The target, a DUF6221 family protein from Aquipuribacter hungaricus: MVQRGASLPEQAGPGMVPLDRFVAARLDEDPVTSARERAEAEVKRHLLAAHARTRPFTVHRAGYEFALRVVAGIWADHPDYDPTWRP

The starting design, an 87-residue minibinder: DEDKAFEKLLKKIRAALEAALAKAAAAEEEEEEEEGKEKKKRRLIMYLLTAVIIAIASFPEDVELSKEQNKKLEKVFTDSYDKLKNQ

Folding the sequences together gives this model.
Amino acid sequence: MVQRGASLPEQAGPGMVPLDRFVAARLDEDPVTSARERAEAEVKRHLLAAHARTRPFTVHRAGYEFALRVVAGIWADHPDYDPTWRP
Amino acid sequence: DEDKAFEKLLKKIRAALEAALAKAAAAEEEEEEEEGKEKKKRRLIMYLLTAVIIAIASFPEDVELSKEQNKKLEKVFTDSYDKLKNQ
Repeated sequence: MVQRGASLPEQAGPGMVPLDRFVAARLDEDPVTSARERAEAEVKRHLLAAHARTRPFTVHRAGYEFALRVVAGIWADHPDYDPTWRP
Repeated sequence: DEDKAFEKLLKKIRAALEAALAKAAAAEEEEEEEEGKEKKKRRLIMYLLTAVIIAIASFPEDVELSKEQNKKLEKVFTDSYDKLKNQ
């Protein structure tokens, strides 16, 4: 059996992109056509920022990480989506 | 005794989630006309994000969890998500 995927992290695909970077990338490319959609995007960007400030294994990290997993589901068909994020 | 304190924390978070989601659902009844299925899904996601933020807001940012406690808290969040999806 050949060893699997020992290459550098330049590989893309499920599990290779951190959750927060996946969501940030999707927000950057998502077209926003209404004031409501713009406000919702701002909430999601606030969520990314709040998550980045938390430490692992805290109440706040657990909550924000869960919220990001839910948001990522908007793009569950994207090739970089990791099914283990599903809530 | 420590386990009882953590279980009380879980109950508080679950109650805050339920209260925030009920408040959001009551607000939605007035505007629900009909929108596509996709817009309903996005709105459901925004409810949940708001509820999670409200639920954790009453706790200090640095309340730490063991790995086991973290998994239990994540379960509280995912259980609330499942209830919301089943509507």

The site is a largely nonpolar helical surface, including target Ala62, Gly63, Phe66, Val70 and Ile74, which the binder covers with its second and third helices. The loop between those helices pairs its backbone with target Phe57 and Val59, while target Arg36 and Arg55 form salt bridges. No experiment stands behind the structures or binding outcomes here; all are predictions.

Each step edits the working design, initially the starting sequence. Residues belong to the binder unless marked as the target's.

The first step puts valine in place of Ile45 and alanine in place of Asp62. The predicted binding outlook is negative. Valine keeps the contacts with target Val70 and Ile74 and adds target Val71, while position 62 stays peripheral. Phe59 loses its packing against target Val59, but the cause of the decline is unclear.

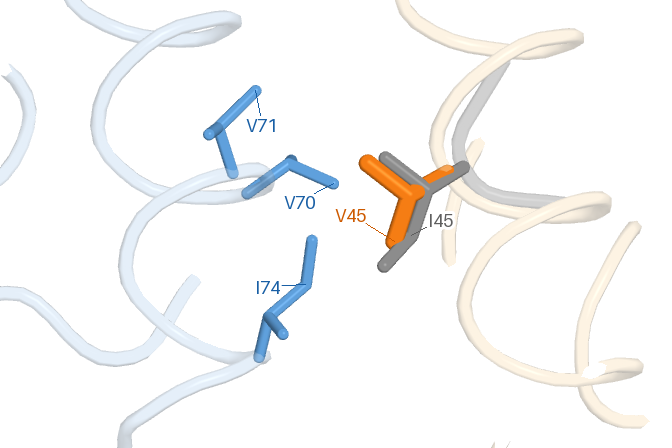
Valine in place of Ile45 beside target Val70, Val71 and Ile74, with the old side chain gray, the new one orange and target residues blue. Each close-up shows one of several predicted models, with close polar atoms joined by dashes; the discussion ignores those that don't recur across predictions.

Phenylalanine in place of Leu49, methionine in place of Phe59 and asparagine in place of Leu73 merit a look because they are predicted to impair binding severely. All three original residues make nonpolar contacts, Leu49 with target Leu47, Ala67 and Val71. The variant cannot be placed reliably, so crowding at 49 or polarity at 73 remain guesses.

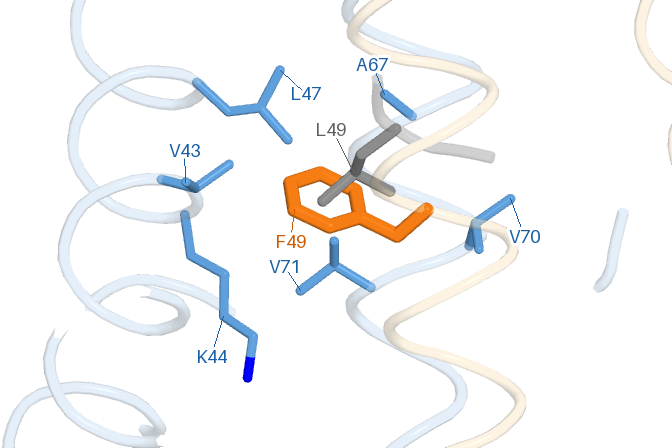
Phenylalanine in place of Leu49, with target Leu47, Ala67 and Val71 among the residues shown.

With phenylalanine in place of Ile53 and valine in place of Glu64, the binder is expected to bind less tightly. The new ring reaches target His46, Leu47 and Tyr64, where isoleucine only grazed the tyrosine. However, the salt bridge to target Arg55 disappears, as does Val63's backbone hydrogen bond to target Val59. The loop's losses may outweigh the added packing.

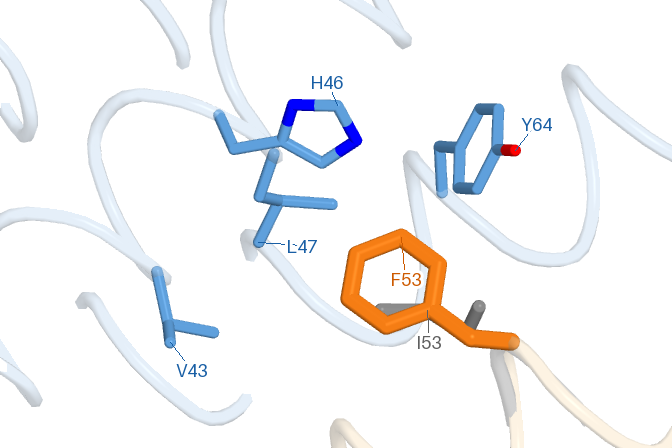
Phenylalanine in place of Ile53 near target His46, Leu47 and Tyr64.

After glutamine in place of Ile56 and phenylalanine in place of Tyr81, the modelled interface is plausibly less stable. Phenylalanine preserves tyrosine's contacts. Glutamine gives up isoleucine's packing against target Val59, His60 and Tyr64 and its backbone hydrogen bond, suggesting that a polar side chain suits this spot poorly.

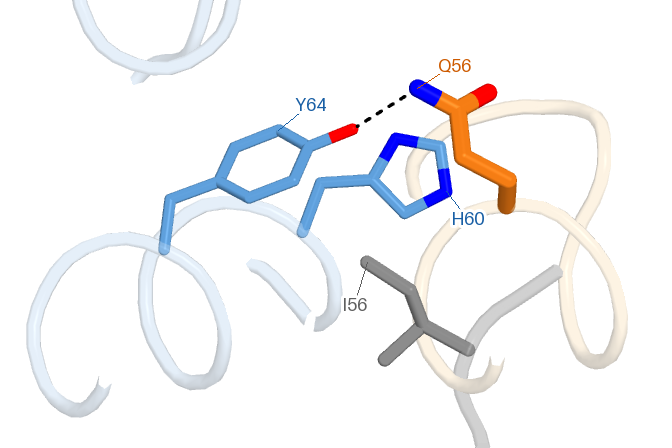
Glutamine in place of Ile56 near target His60 and Tyr64, with the old binder overlaid on the new pose.

Next come isoleucine in place of Glu28, arginine in place of Lys41 and phenylalanine in place of Leu48, which modelling ranks above the working design. Position 28 stays off the target. Arginine hydrogen-bonds to the backbone of target Gly73, where lysine had no stable partner, and phenylalanine offers target Phe66 and Val70 a broader surface than leucine did. Either could help, and all three edits carry forward.

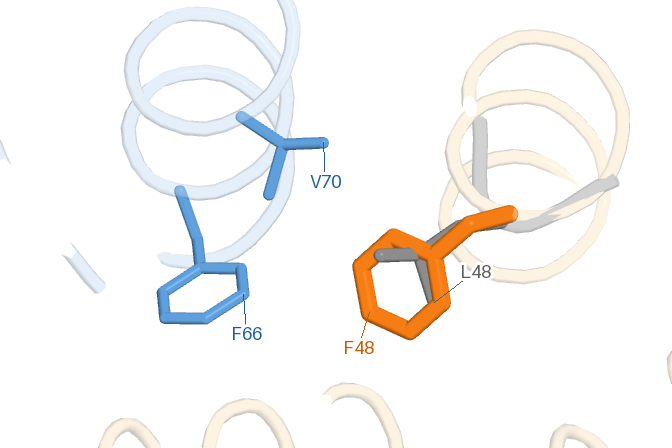
Phenylalanine in place of Leu48 against target Phe66 and Val70.

Against this new working design, aspartate in place of Glu31 with threonine in place of Glu38 roughly ties on predicted affinity. The shorter aspartate loses the salt bridge to target Arg36, and threonine loses a faint touch on target Ile74. Both contacts appear dispensable, but a tie leaves the working design unchanged.

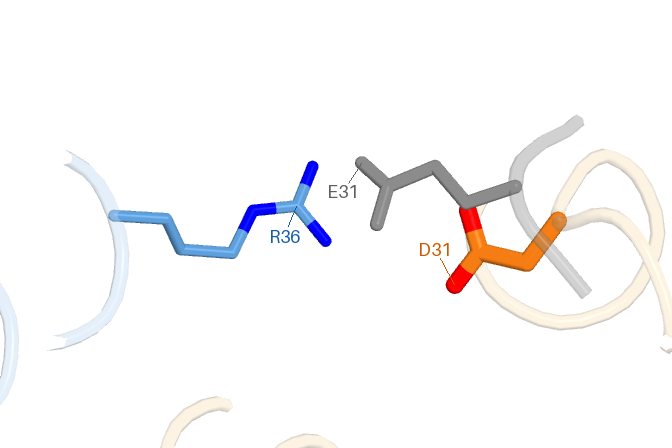
Aspartate in place of Glu31 near target Arg36.

For glutamate in place of Ser66 and tyrosine in place of Phe77, the computed outlook is about neutral. Serine's marginal contact with target Phe57 vanishes. On the third helix, tyrosine still covers target Gly63 and Phe66, though no longer target Ala62, so the extra hydroxyl seems tolerated.

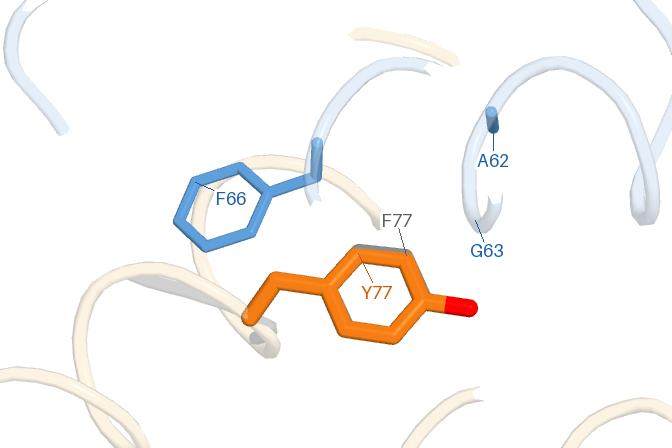
Tyrosine in place of Phe77 beside target Ala62, Gly63 and Phe66.

Leucine in place of Arg41, alanine in place of Val52 and aspartate in place of Glu74 are instructive because predicted binding falls sharply. Leucine loses the hydrogen bond to target Gly73, and alanine no longer reaches target Gly63. Aspartate retains the salt bridge to target Arg69 but leaves target Phe66. Shortening two side chains may loosen the central packing.

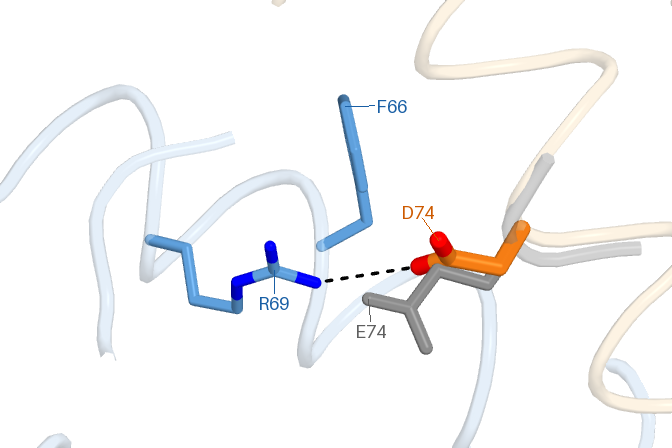
Aspartate in place of Glu74 near target Phe66 and Arg69.

With serine in place of Lys39 and glutamate in place of Asp62, weaker binding is expected. Serine drops a glancing contact with target Glu37, while position 62, previously unengaged, gains a backbone hydrogen bond to target Arg55. Elsewhere, Arg42 loses its salt bridge to target Asp30, and both it and Ile45 leave target Ile74, which may cost more than the loop gains.

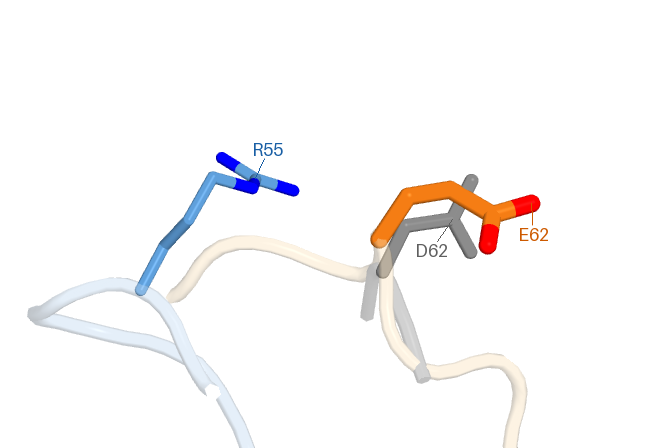
Glutamate in place of Asp62 beside target Arg55.

Phenylalanine in place of Leu9 and leucine in place of Arg41 leave the modelled interface plausibly as stable as before. The ring reaches from the first helix to target Val59, as Leu9 did. The hydrogen bond to target Gly73 goes again, so its loss alone probably does not explain the earlier sharp fall.

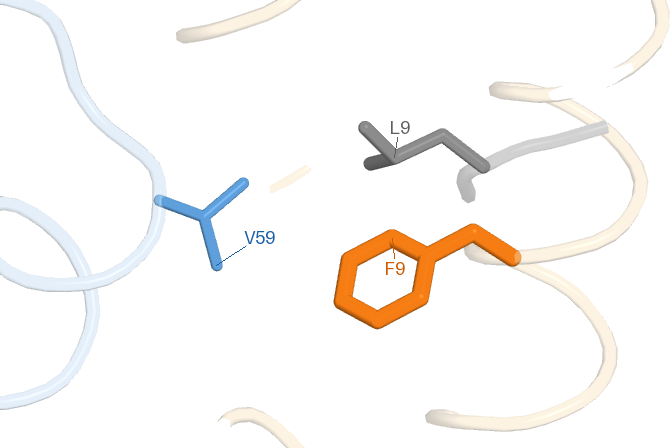
Phenylalanine in place of Leu9 against target Val59.

Modelling places valine in place of Phe59, isoleucine in place of Leu65 and asparagine in place of Tyr81 about level with the working design. Both loop replacements keep their backbone hydrogen bonds and add packing, on target Val59 and Phe57 respectively. Asparagine only skims target Phe66, Val70 and Pro87. Either tyrosine's packing there is expendable or the loop compensates.

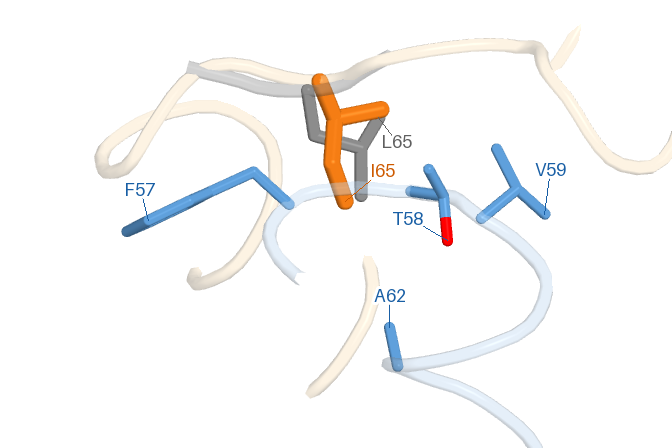
Isoleucine in place of Leu65 with target Phe57, Thr58, Val59 and Ala62.

Compared with the working design, proline in place of Glu35 with phenylalanine in place of Met46 wins on predicted affinity. Phenylalanine keeps methionine's contacts with target Glu40 and Val43, while Leu49 takes over target Lys44 and regains target Val71. Position 35 makes no lasting contact either way, though proline could stiffen its loop. The two cannot be credited separately, and both join the working design.

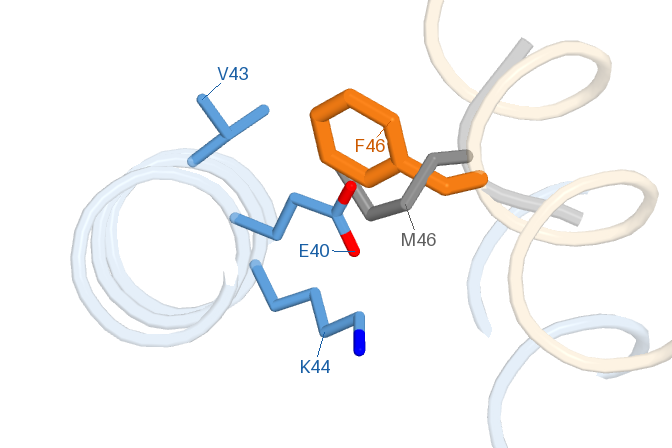
Phenylalanine in place of Met46 near target Glu40, Val43 and Lys44.

Isoleucine in place of Pro60 and methionine in place of Tyr81 have a strongly negative predicted outlook. Position 60 still just brushes target His60, methionine loses target Val70, and Ile56 and Phe59 slip off target Val59. Since asparagine at 81 was tolerated in another combination, removing the loop's rigid proline is a reasonable, unproven suspect.

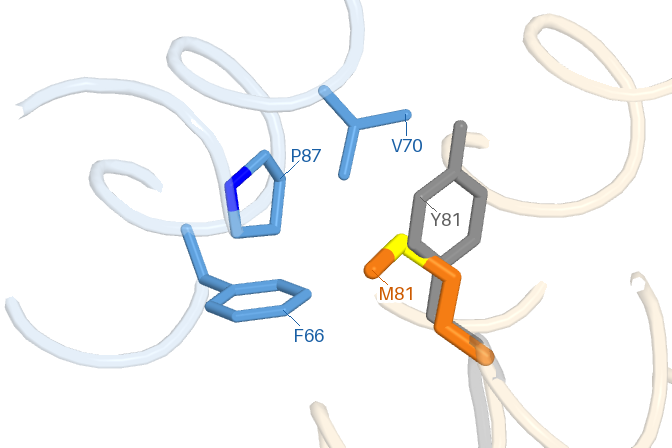
Methionine in place of Tyr81 near target Phe66, Val70 and Pro87.

Methionine in place of Thr50 and serine in place of Leu73 deserve attention because they reduce predicted binding. Methionine creates a contact with target Val43, but the small, polar serine keeps only target Val59, losing target Ala62. Arg42 also parts from target Asp30 and Ile74. The new contact apparently cannot offset these losses.

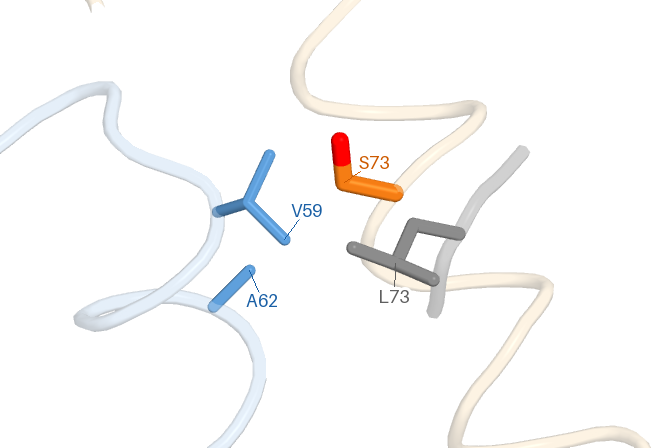
Serine in place of Leu73 near target Val59 and Ala62.

With asparagine in place of Arg41 and isoleucine in place of Leu73, the binder is expected to hold less tightly. Asparagine misses target Gly73, and isoleucine hardly reaches target Val59 and Ala62. Isoleucine matches leucine in size but branches nearer the backbone, so shape may matter here as well as hydrophobicity.

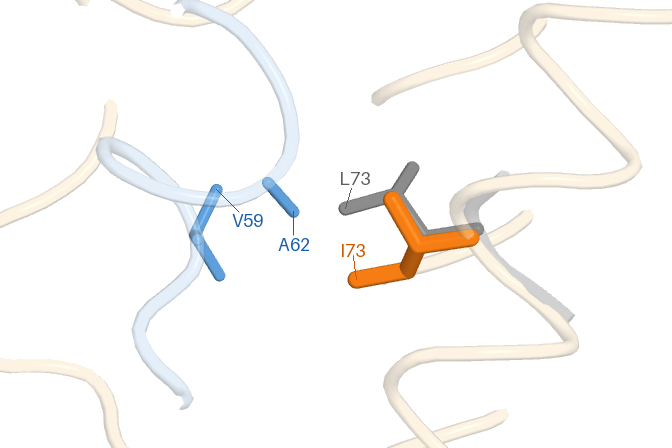
Isoleucine in place of Leu73 near target Val59 and Ala62.

Valine in place of Ile56 and proline in place of Leu65 yield a modelled interface that is plausibly less stable. The shorter valine loses target Val59 while keeping its other partners. Proline, lacking an amide hydrogen, gives up the backbone hydrogen bond to target Phe57, and Lys67 and Asn70 leave that ring too. Both edits may loosen the grip on the target's loop.

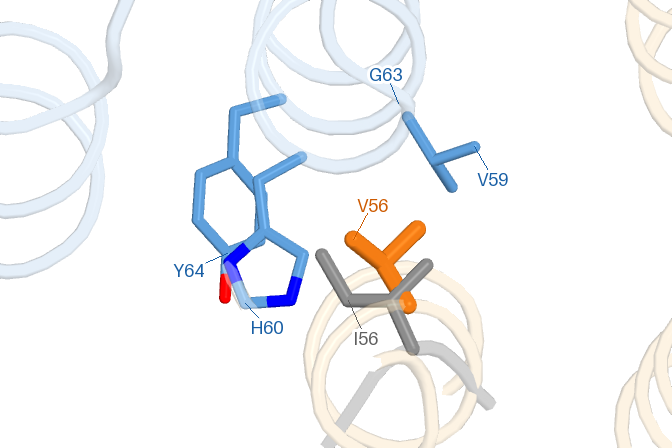
Valine in place of Ile56 with target Val59, His60, Gly63 and Tyr64.

The calculation ranks valine in place of Glu31, lysine in place of Arg43 and tyrosine in place of Lys67 below the working design. Valine removes the salt bridge to target Arg36, and lysine keeps a positive charge near that residue without arginine's packing. Tyrosine makes only slight contact with target Phe57. Losing the bridge was tolerated earlier, so reduced packing seems the likelier cause.

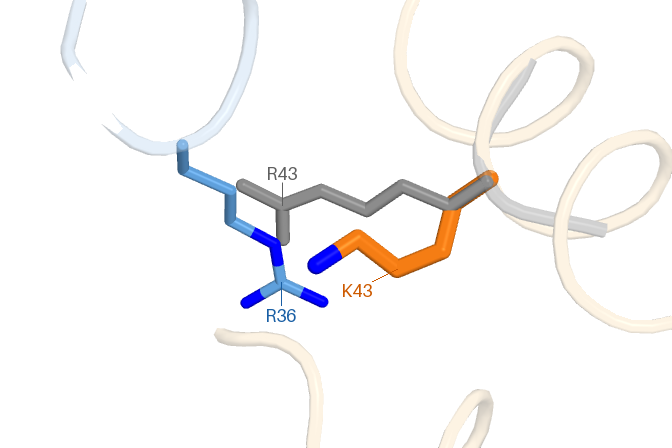
Lysine in place of Arg43 near target Arg36.

Against the working design, methionine in place of Arg43, methionine in place of Leu73 and aspartate in place of Glu74 lose on predicted affinity. Charge repulsion with target Arg36 is relieved, but packing there fades and Tyr47's hydrogen bond to it breaks. Positions 73 and 74 lose target Ala62 and Phe66 respectively, so thinner packing may again be responsible.

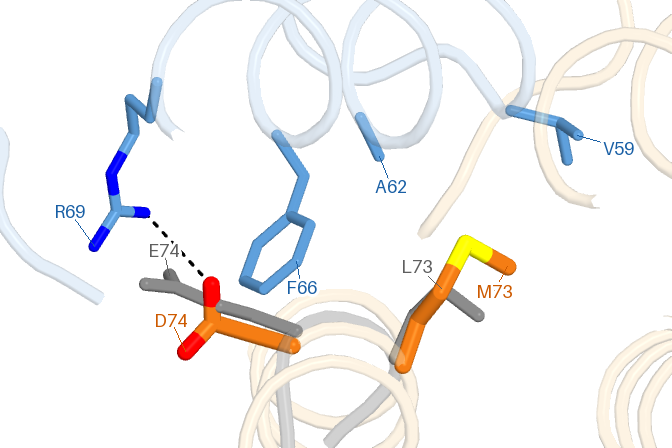
Methionine in place of Leu73 and aspartate in place of Glu74 near target Val59, Ala62, Phe66 and Arg69.

For arginine in place of Glu38, lysine in place of Arg42 and lysine in place of Tyr47, the computed outlook is markedly negative. Position 38 loses its light touch on target Ile74. Lys42 still packs there but drops the salt bridge to target Asp30, and Lys47 loses the hydrogen bond to target Arg36. Added positive charge near that arginine could compound the two lost polar links.

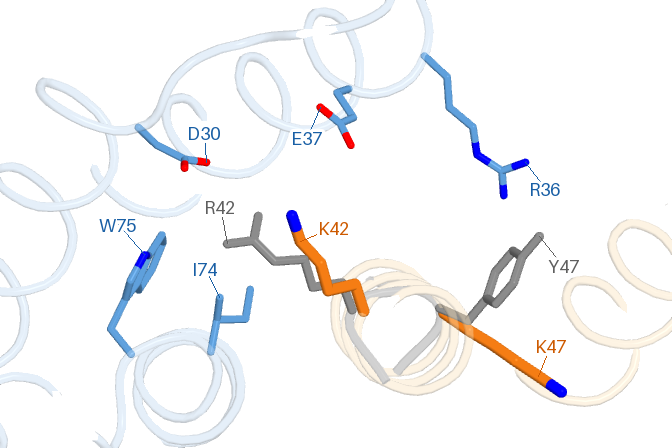
Lysines in place of Arg42 and Tyr47, with target Asp30, Arg36 and Ile74 among the residues shown.

The best design overall carries Ile28, Pro35, Arg41, Phe46 and Phe48. It is predicted to bind far better than the start, with a confidently modelled interface.

Its sequence: DEDKAFEKLLKKIRAALEAALAKAAAAIEEEEEEPGKEKKRRRLIFYFLTAVIIAIASFPEDVELSKEQNKKLEKVFTDSYDKLKNQ

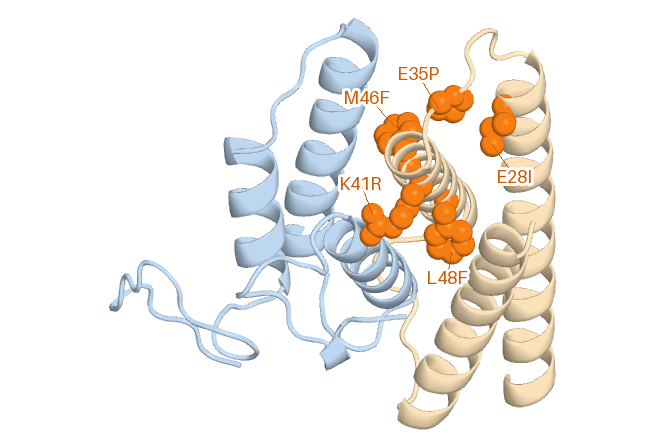
The final complex, with the target pale blue, the binder pale orange and side chains that differ from the start as orange spheres.

For this target, the predictions favor close nonpolar packing from the second and third helices, although the combined edits make single-position lessons tentative. That means phenylalanines at 46 and 48, against target Val43 and Phe66 respectively, with aliphatic Ile45, Leu49, Val52 and Ile56 along the same helix. Leu73 best covers target Val59 and Ala62 among the residues tried, and position 77 accepts either phenylalanine or tyrosine.

Around this core, the predictions favor a loop that retains Pro60 and its backbone pairing with target Phe57 and Val59. They also favor Arg42 for target Asp30, Arg43 and Tyr47 for target Arg36, Glu64 for target Arg55, and Glu74, which reaches both target Arg69 and Phe66. Positions 31, 41 and 81 look more forgiving. The edits to avoid are smaller or polar side chains at 52, 56 and 73, proline at 65, and those that add a contact at the expense of established packing or polar links.